# Side-chain swaps in a minibinder against a DUF1488 family protein

The target was a DUF1488 family protein from Rhizobiaceae: MPLIRKTGAPAPKELGLFWPMQTTEGTTVEVYVYASALQAFDPDSVGPVGLLKRHRPLLERIAGEKYDPNGTGPLHITENDLRAASSGEAAADEIG

The starting design was a 63-residue minibinder: SRERDAREMREYIERLARVAERTGNPPLAEFVEDKWEKLQNNEFTREMVDFLRDLANYLEAEA

Co-folded model of the target and the binder:
Amino acid sequence: MPLIRKTGAPAPKELGLFWPMQTTEGTTVEVYVYASALQAFDPDSVGPVGLLKRHRPLLERIAGEKYDPNGTGPLHITENDLRAASSGEAAADEIG
Amino acid sequence: SRERDAREMREYIERLARVAERTGNPPLAEFVEDKWEKLQNNEFTREMVDFLRDLANYLEAEA
């Protein structure tokens, strides 16, 4: 289910960043990614906030794909999620 | 060393605290308070210090 971006800047929590999204029904979903996952995926020296902003469309697409209405707690996006989604896009681009 | 890491952490937390106050950012202010507690209880890692550095550098440049 596609999630909709809510207004509000990402904020730090623990060793990562979170931001709110919502379902089409208006339920708020907190999306979270560790700084280490972003840095492993894109080892640029811009820092975790810069990496989040650079990859926000990808992160939000993954969040929509990963979202489980029966799930509890924040939606965690992992390094593996990033690698899998990025590889799928690269393959699609090469075909198209 | 542990002492140097603690000194660095204090510096980065102080910088983030000033950003939170200047920008009126409640989630950042809560984060800062949590990291003060971690520092006071000696419950921090080099990874935490590095995260704080990168966060402080970015948010200061943005603000």

The site comprised the target's strand-and-loop stretch from P10 to F18 and a neighboring, largely helical surface that included A35 and G47 to K53. Binder helices 2 and 3 lay against it. The binder's L28, F31, F51 and L55 gathered around target P12, its E47 and M48 rested on target L15, and its E62 formed a salt bridge with target K53.

All structures and binding outcomes here were computed, not measured.

## R22->K

Computed binding went down with R22->K. Neither side chain at this helix 1 position kept a steady contact with the target, so the contacts did not explain the loss. The starting design remained the baseline, the best design so far and the parent of the next variant.

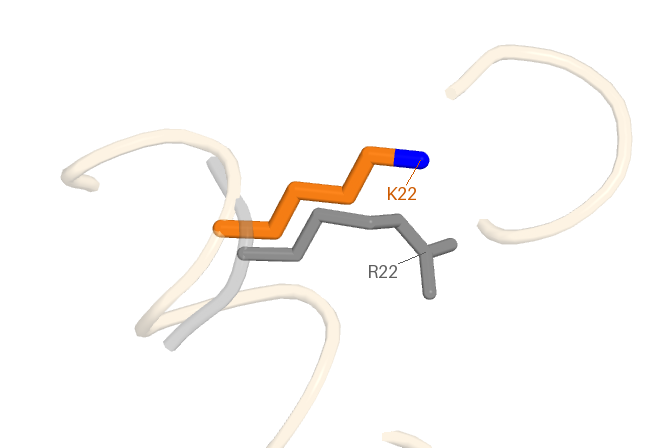
R22->K, with the old side chain gray and the new one orange; target residues, otherwise blue, are too distant to appear. Each close-up shows one of several predicted models, with close polar atoms joined by dashes; the text counts only contacts that most of the models share.

## F51->K

The swap F51->K brought a large predicted loss and was dropped. From helix 3, the phenylalanine had reached target P12, L15, G16, A35 and P48, spanning both parts of the site. With lysine, the binder could not be placed reliably, probably because a flexible, charged chain was a poor substitute for a ring in these nonpolar surroundings.

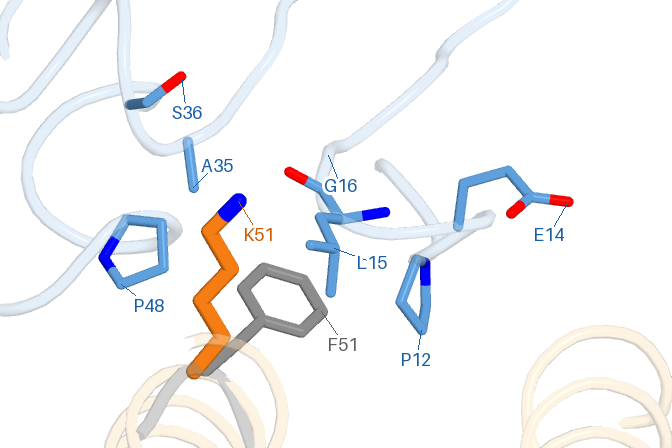
F51->K, overlaid on the baseline's pose, near target P12, L15, G16, A35 and P48.

## L59->Y

Predicted affinity rose with L59->Y, and this variant became the baseline. The helix 3 leucine had made no lasting target contact, whereas the larger tyrosine grazed target P10, A11 and P12. Elsewhere, binder K35 gained a hydrogen bond to the backbone of target E14, and binder Y58 lost its packing on target G50. The benefit may have come from the ring's reach, a small resettling of the interface, or both.

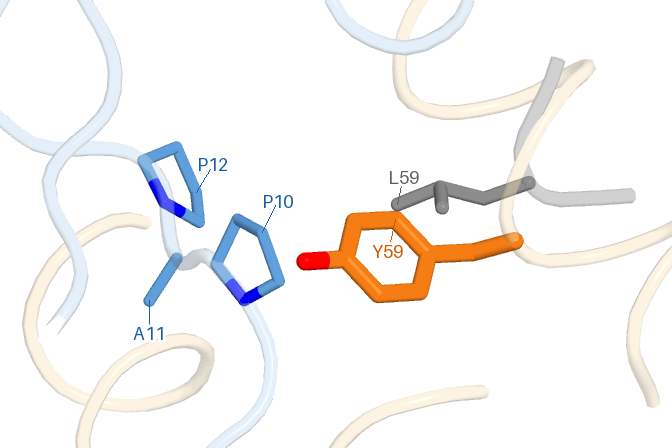
L59->Y beside target P10, A11 and P12.

## P27->K

The modelled interface improved with P27->K, which was carried forward. The proline in helix 2 had only brushed target A11, P12 and F18, while lysine settled against A11 and F18. Lysine carries its charge at the end of a hydrocarbon stem, and that stem plausibly supplied useful nonpolar surface.

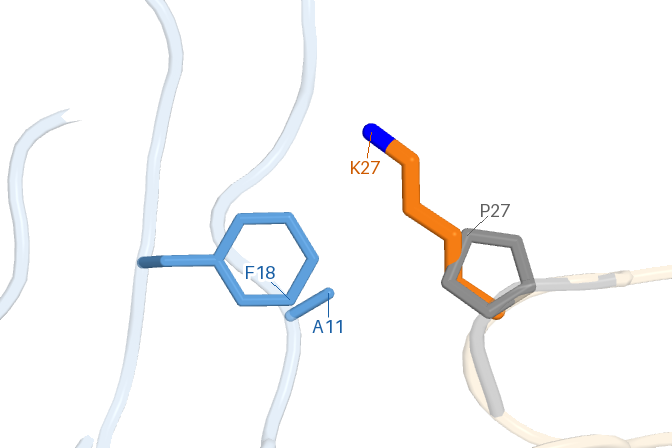
P27->K with target A11 and F18.

## Y58->D

By the model, Y58->D made the design less likely to bind, so tyrosine stayed. On helix 3, it had lain against target V49 and hydrogen-bonded to target K53. Aspartate contacted target G47 and V49 and hydrogen-bonded to the backbone of G47, V49 and G50, while binder Y59 also reached V49. These new bonds apparently did not repay the loss of the ring and its link to K53, or the cost of stripping water from a carboxylate.

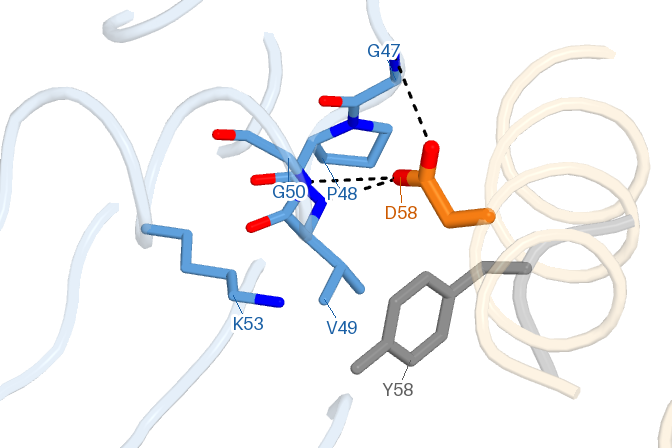
Y58->D among target G47, P48, V49, G50 and K53.

## L55->E

Predicted affinity fell sharply with L55->E, and the baseline stood. Leucine on helix 3 had pressed against target P12, but the glutamate variant had no dependable bound arrangement. A likely cause was the burial of a charge beside the nonpolar proline ring.

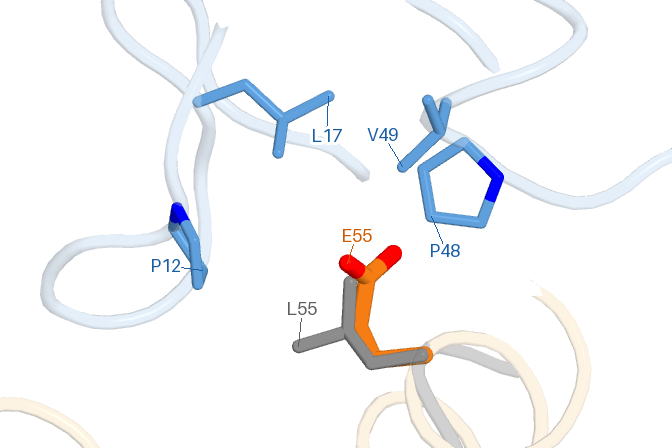
L55->E, overlaid on the baseline's pose, near target P12, L17, P48 and V49.

## F51->K alongside K27 and Y59

Repeated on the updated baseline, F51->K again sent computed binding far down and was discarded. Phenylalanine's contacts with target P12, L15, G16, A35 and P48 gave way to an uncertain placement. The binder's K27 and Y59 evidently could not compensate.

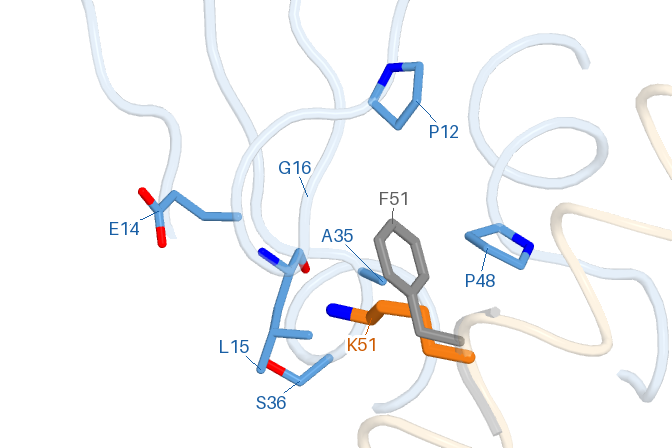
F51->K, overlaid on the updated baseline's pose, near target P12, L15, G16, A35 and P48.

## K27->A

A predicted loss followed K27->A, so lysine was retained. Where lysine had rested on target A11 and F18, alanine only skimmed A11, P12 and F18, much as proline had. The salt bridge from binder E62 to target K53 also disappeared. Taken together, the three residues tried here suggested that reach mattered more than simply removing proline.

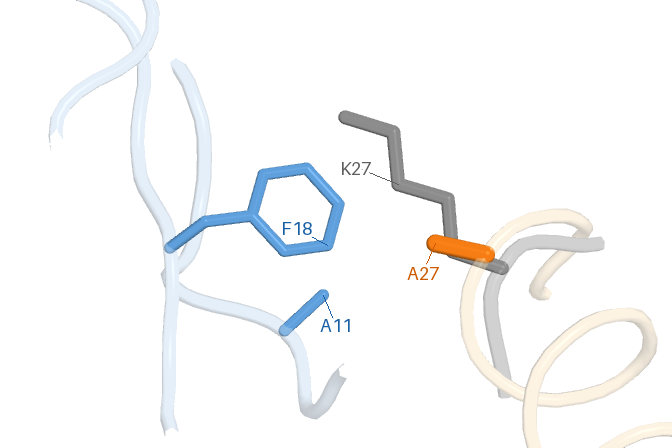
K27->A with target A11 and F18.

## E11->R, R22->K, N42->G and Y58->E

Together, E11->R, R22->K, N42->G and Y58->E produced a predicted gain, and all four entered the baseline. Binder positions 11 and 22 in helix 1 and 42 in a loop had no stable target contact before or after. At 58, glutamate gave up tyrosine's hydrogen bond to target K53, but lay along target G47, P48 and V49 and hydrogen-bonded to the backbone of V49 and G50. Binder F51 lost its contact with target P12.

Backbone NH groups at the start of a helix often welcome a carboxylate, and glutamate may have reached them more comfortably than aspartate. No variant isolated this swap, however, so the gain belonged to the group.

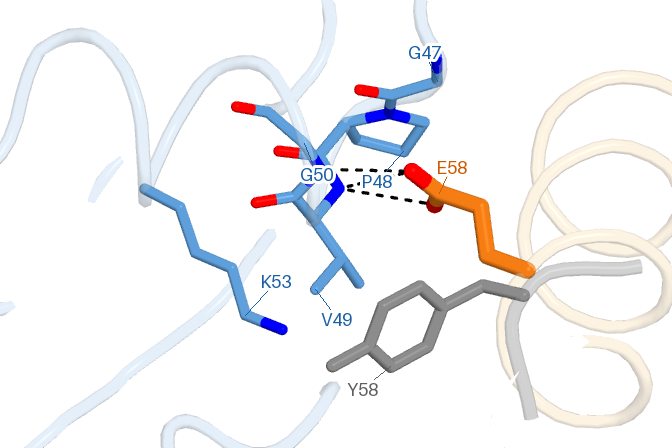
Y58->E among target G47, P48, V49, G50 and K53.

## L28->V

The modelled interface deteriorated with L28->V, which was set aside. Leucine on helix 2 had sat against target P12, whereas valine scarcely reached it. The shorter side chain probably loosened the packing, and valine's lower helix propensity may have contributed.

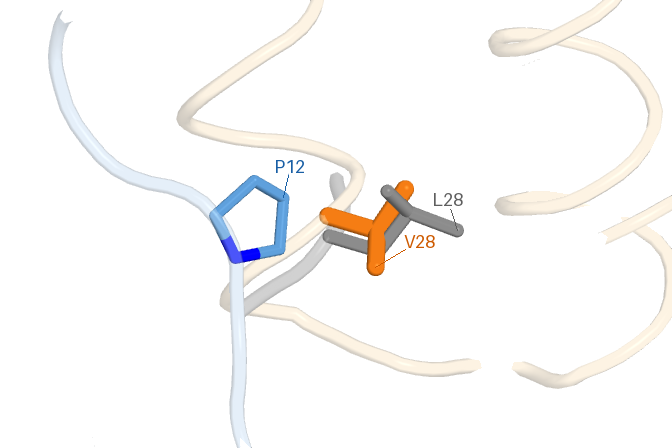
L28->V beside target P12.

## Q40->R

Computed binding held about level with Q40->R, and the baseline was unchanged. Neither residue at this helix 2 position engaged the target consistently. A close approach between two negative charges, binder D34 and target E14, vanished without evident benefit.

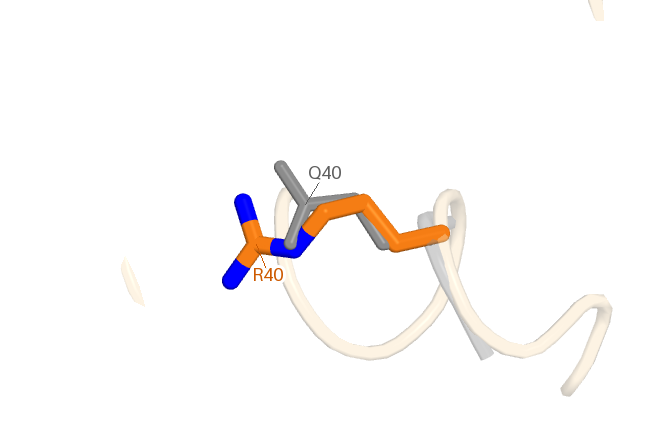
Q40->R, with no target residue near enough to draw.

## E58->F

With E58->F, predicted affinity fell steeply, and glutamate was kept. Phenylalanine still touched target V49 but lost the packing on G47 and P48 and the backbone hydrogen bonds. Binder F51 regained target P12, while binder E62 lost its salt bridge to target K53. Unlike tyrosine, aspartate and glutamate, phenylalanine has no polar side-chain group, which may explain the size of the loss.

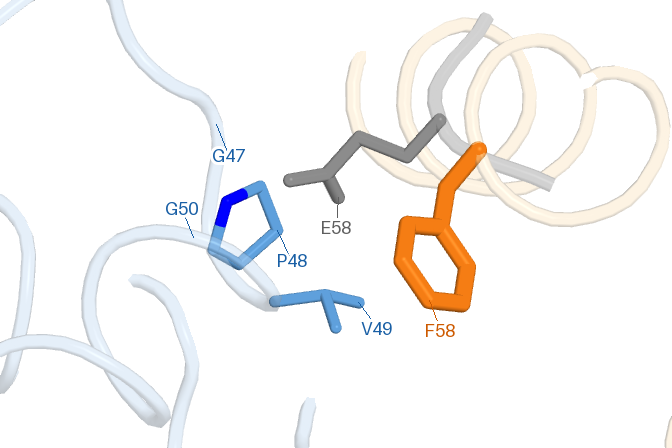
E58->F with target G47, P48, V49 and G50.

## E62->D

The swap E62->D left predicted affinity essentially unchanged and was not adopted. Both acids formed a salt bridge from the end of helix 3 to target K53, suggesting that this pairing tolerated a shorter side chain.

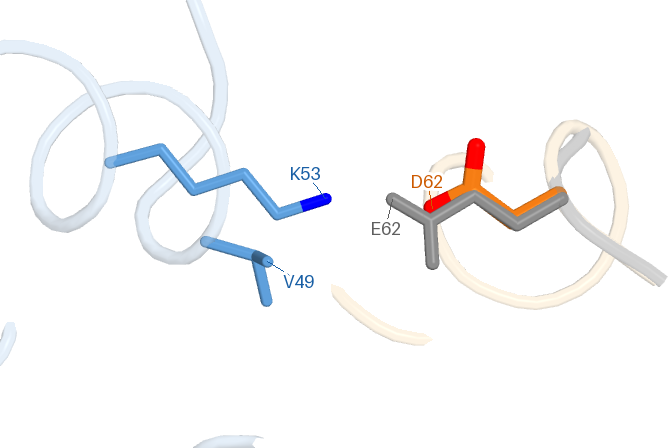
E62->D near target V49 and K53.

## K35->R, D54->P, E58->R and E62->K

Combining K35->R, D54->P, E58->R and E62->K made binding far less likely, by the model, and none was kept. In the baseline, binder K35 and E58 had bonded to the target backbone, D54 had touched target P48, and E62 had paired with target K53. The variant could not be positioned with confidence. Proline may have disrupted helix 3, and the charge reversals may have repelled K53, but the individual effects could not be separated.

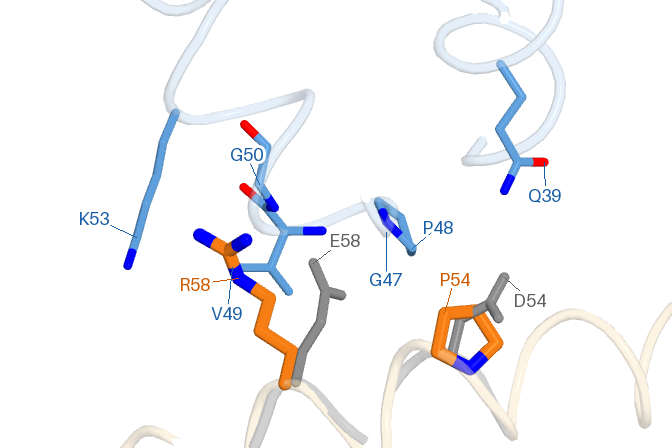
E58->R and D54->P, overlaid on the baseline's pose, near target Q39, G47, P48, V49, G50 and K53.

## F51->H

The modelled interface deteriorated severely with F51->H, so phenylalanine remained. Histidine kept contact with target L15 but lost G16, A35 and P48, and binder K35 lost its hydrogen bond to target E14. An aromatic ring alone seemed insufficient, as histidine's is smaller and more polar.

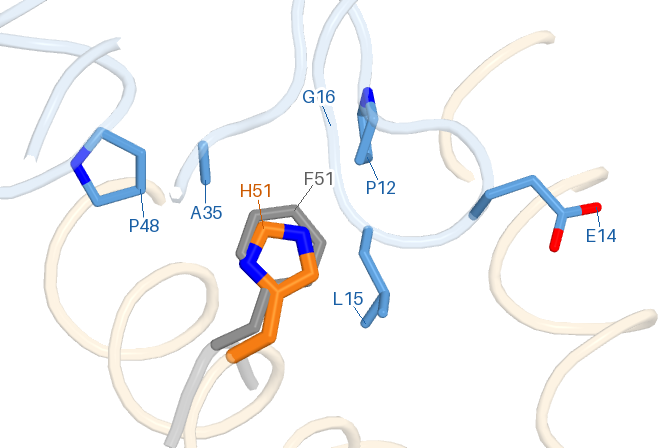
F51->H among target P12, E14, L15, G16, A35 and P48.

## Y59->M

Computed binding went down with Y59->M, leaving the baseline in place. Tyrosine by now leaned on target P12, whereas methionine found no steady partner. Binder E58 gained a hydrogen bond to the backbone of target G47, but this apparently did not make up for a flat ring against proline.

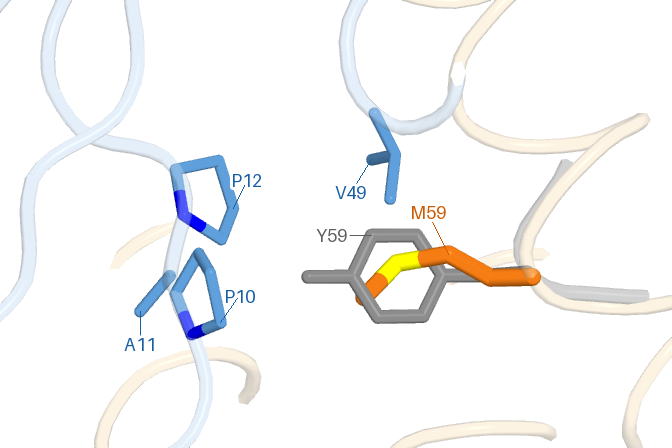
Y59->M near target P10, A11, P12 and V49.

## F31->W

The swap F31->W gave a predicted loss and was rejected. On helix 2, tryptophan preserved phenylalanine's packing against target P12 and K13 and added a hydrogen bond to the E14 backbone. Binder D34 also no longer sat near the like charge of target E14. However, binder K35 lost its bond to E14, and binder Y59 came off target P12. The bulkier ring may have won its own contact at its neighbors' expense.

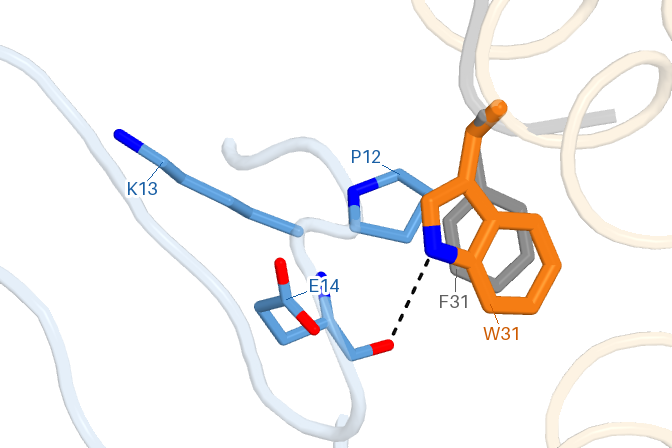
F31->W with target P12, K13 and E14.

## The final design and what the target favored

The best design carried E11->R, R22->K, P27->K, N42->G, Y58->E and L59->Y, with a confidently modelled interface and a large predicted gain over the start.

Its sequence was: SRERDAREMRRYIERLARVAEKTGNPKLAEFVEDKWEKLQNGEFTREMVDFLRDLANEYEAEA

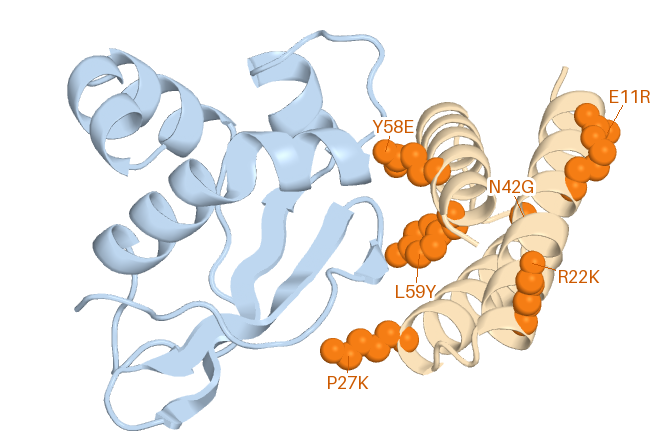
The final complex, with the target pale blue, the binder pale orange and side chains that differ from the start as orange spheres.

The predictions favored a nonpolar center, with binder F51 spanning target L15, G16, A35 and P48, and binder L28, F31, L55 and Y59 surrounding target P12. At the edges, they favored a long side chain such as lysine at 27, against target A11 and F18. The best design also paired its K35 with the backbone of target E14 and its E58 with that of target V49 and G50, while either acid at 62 served for target K53.

By the model, the changes to avoid were charged or polar residues at 51 and 55, shorter ones at 27 and 28, extra bulk at 31, loss of the ring at 59, and phenylalanine or aspartate at 58. A new hydrogen bond was no guarantee of a predicted gain when it cost existing contacts.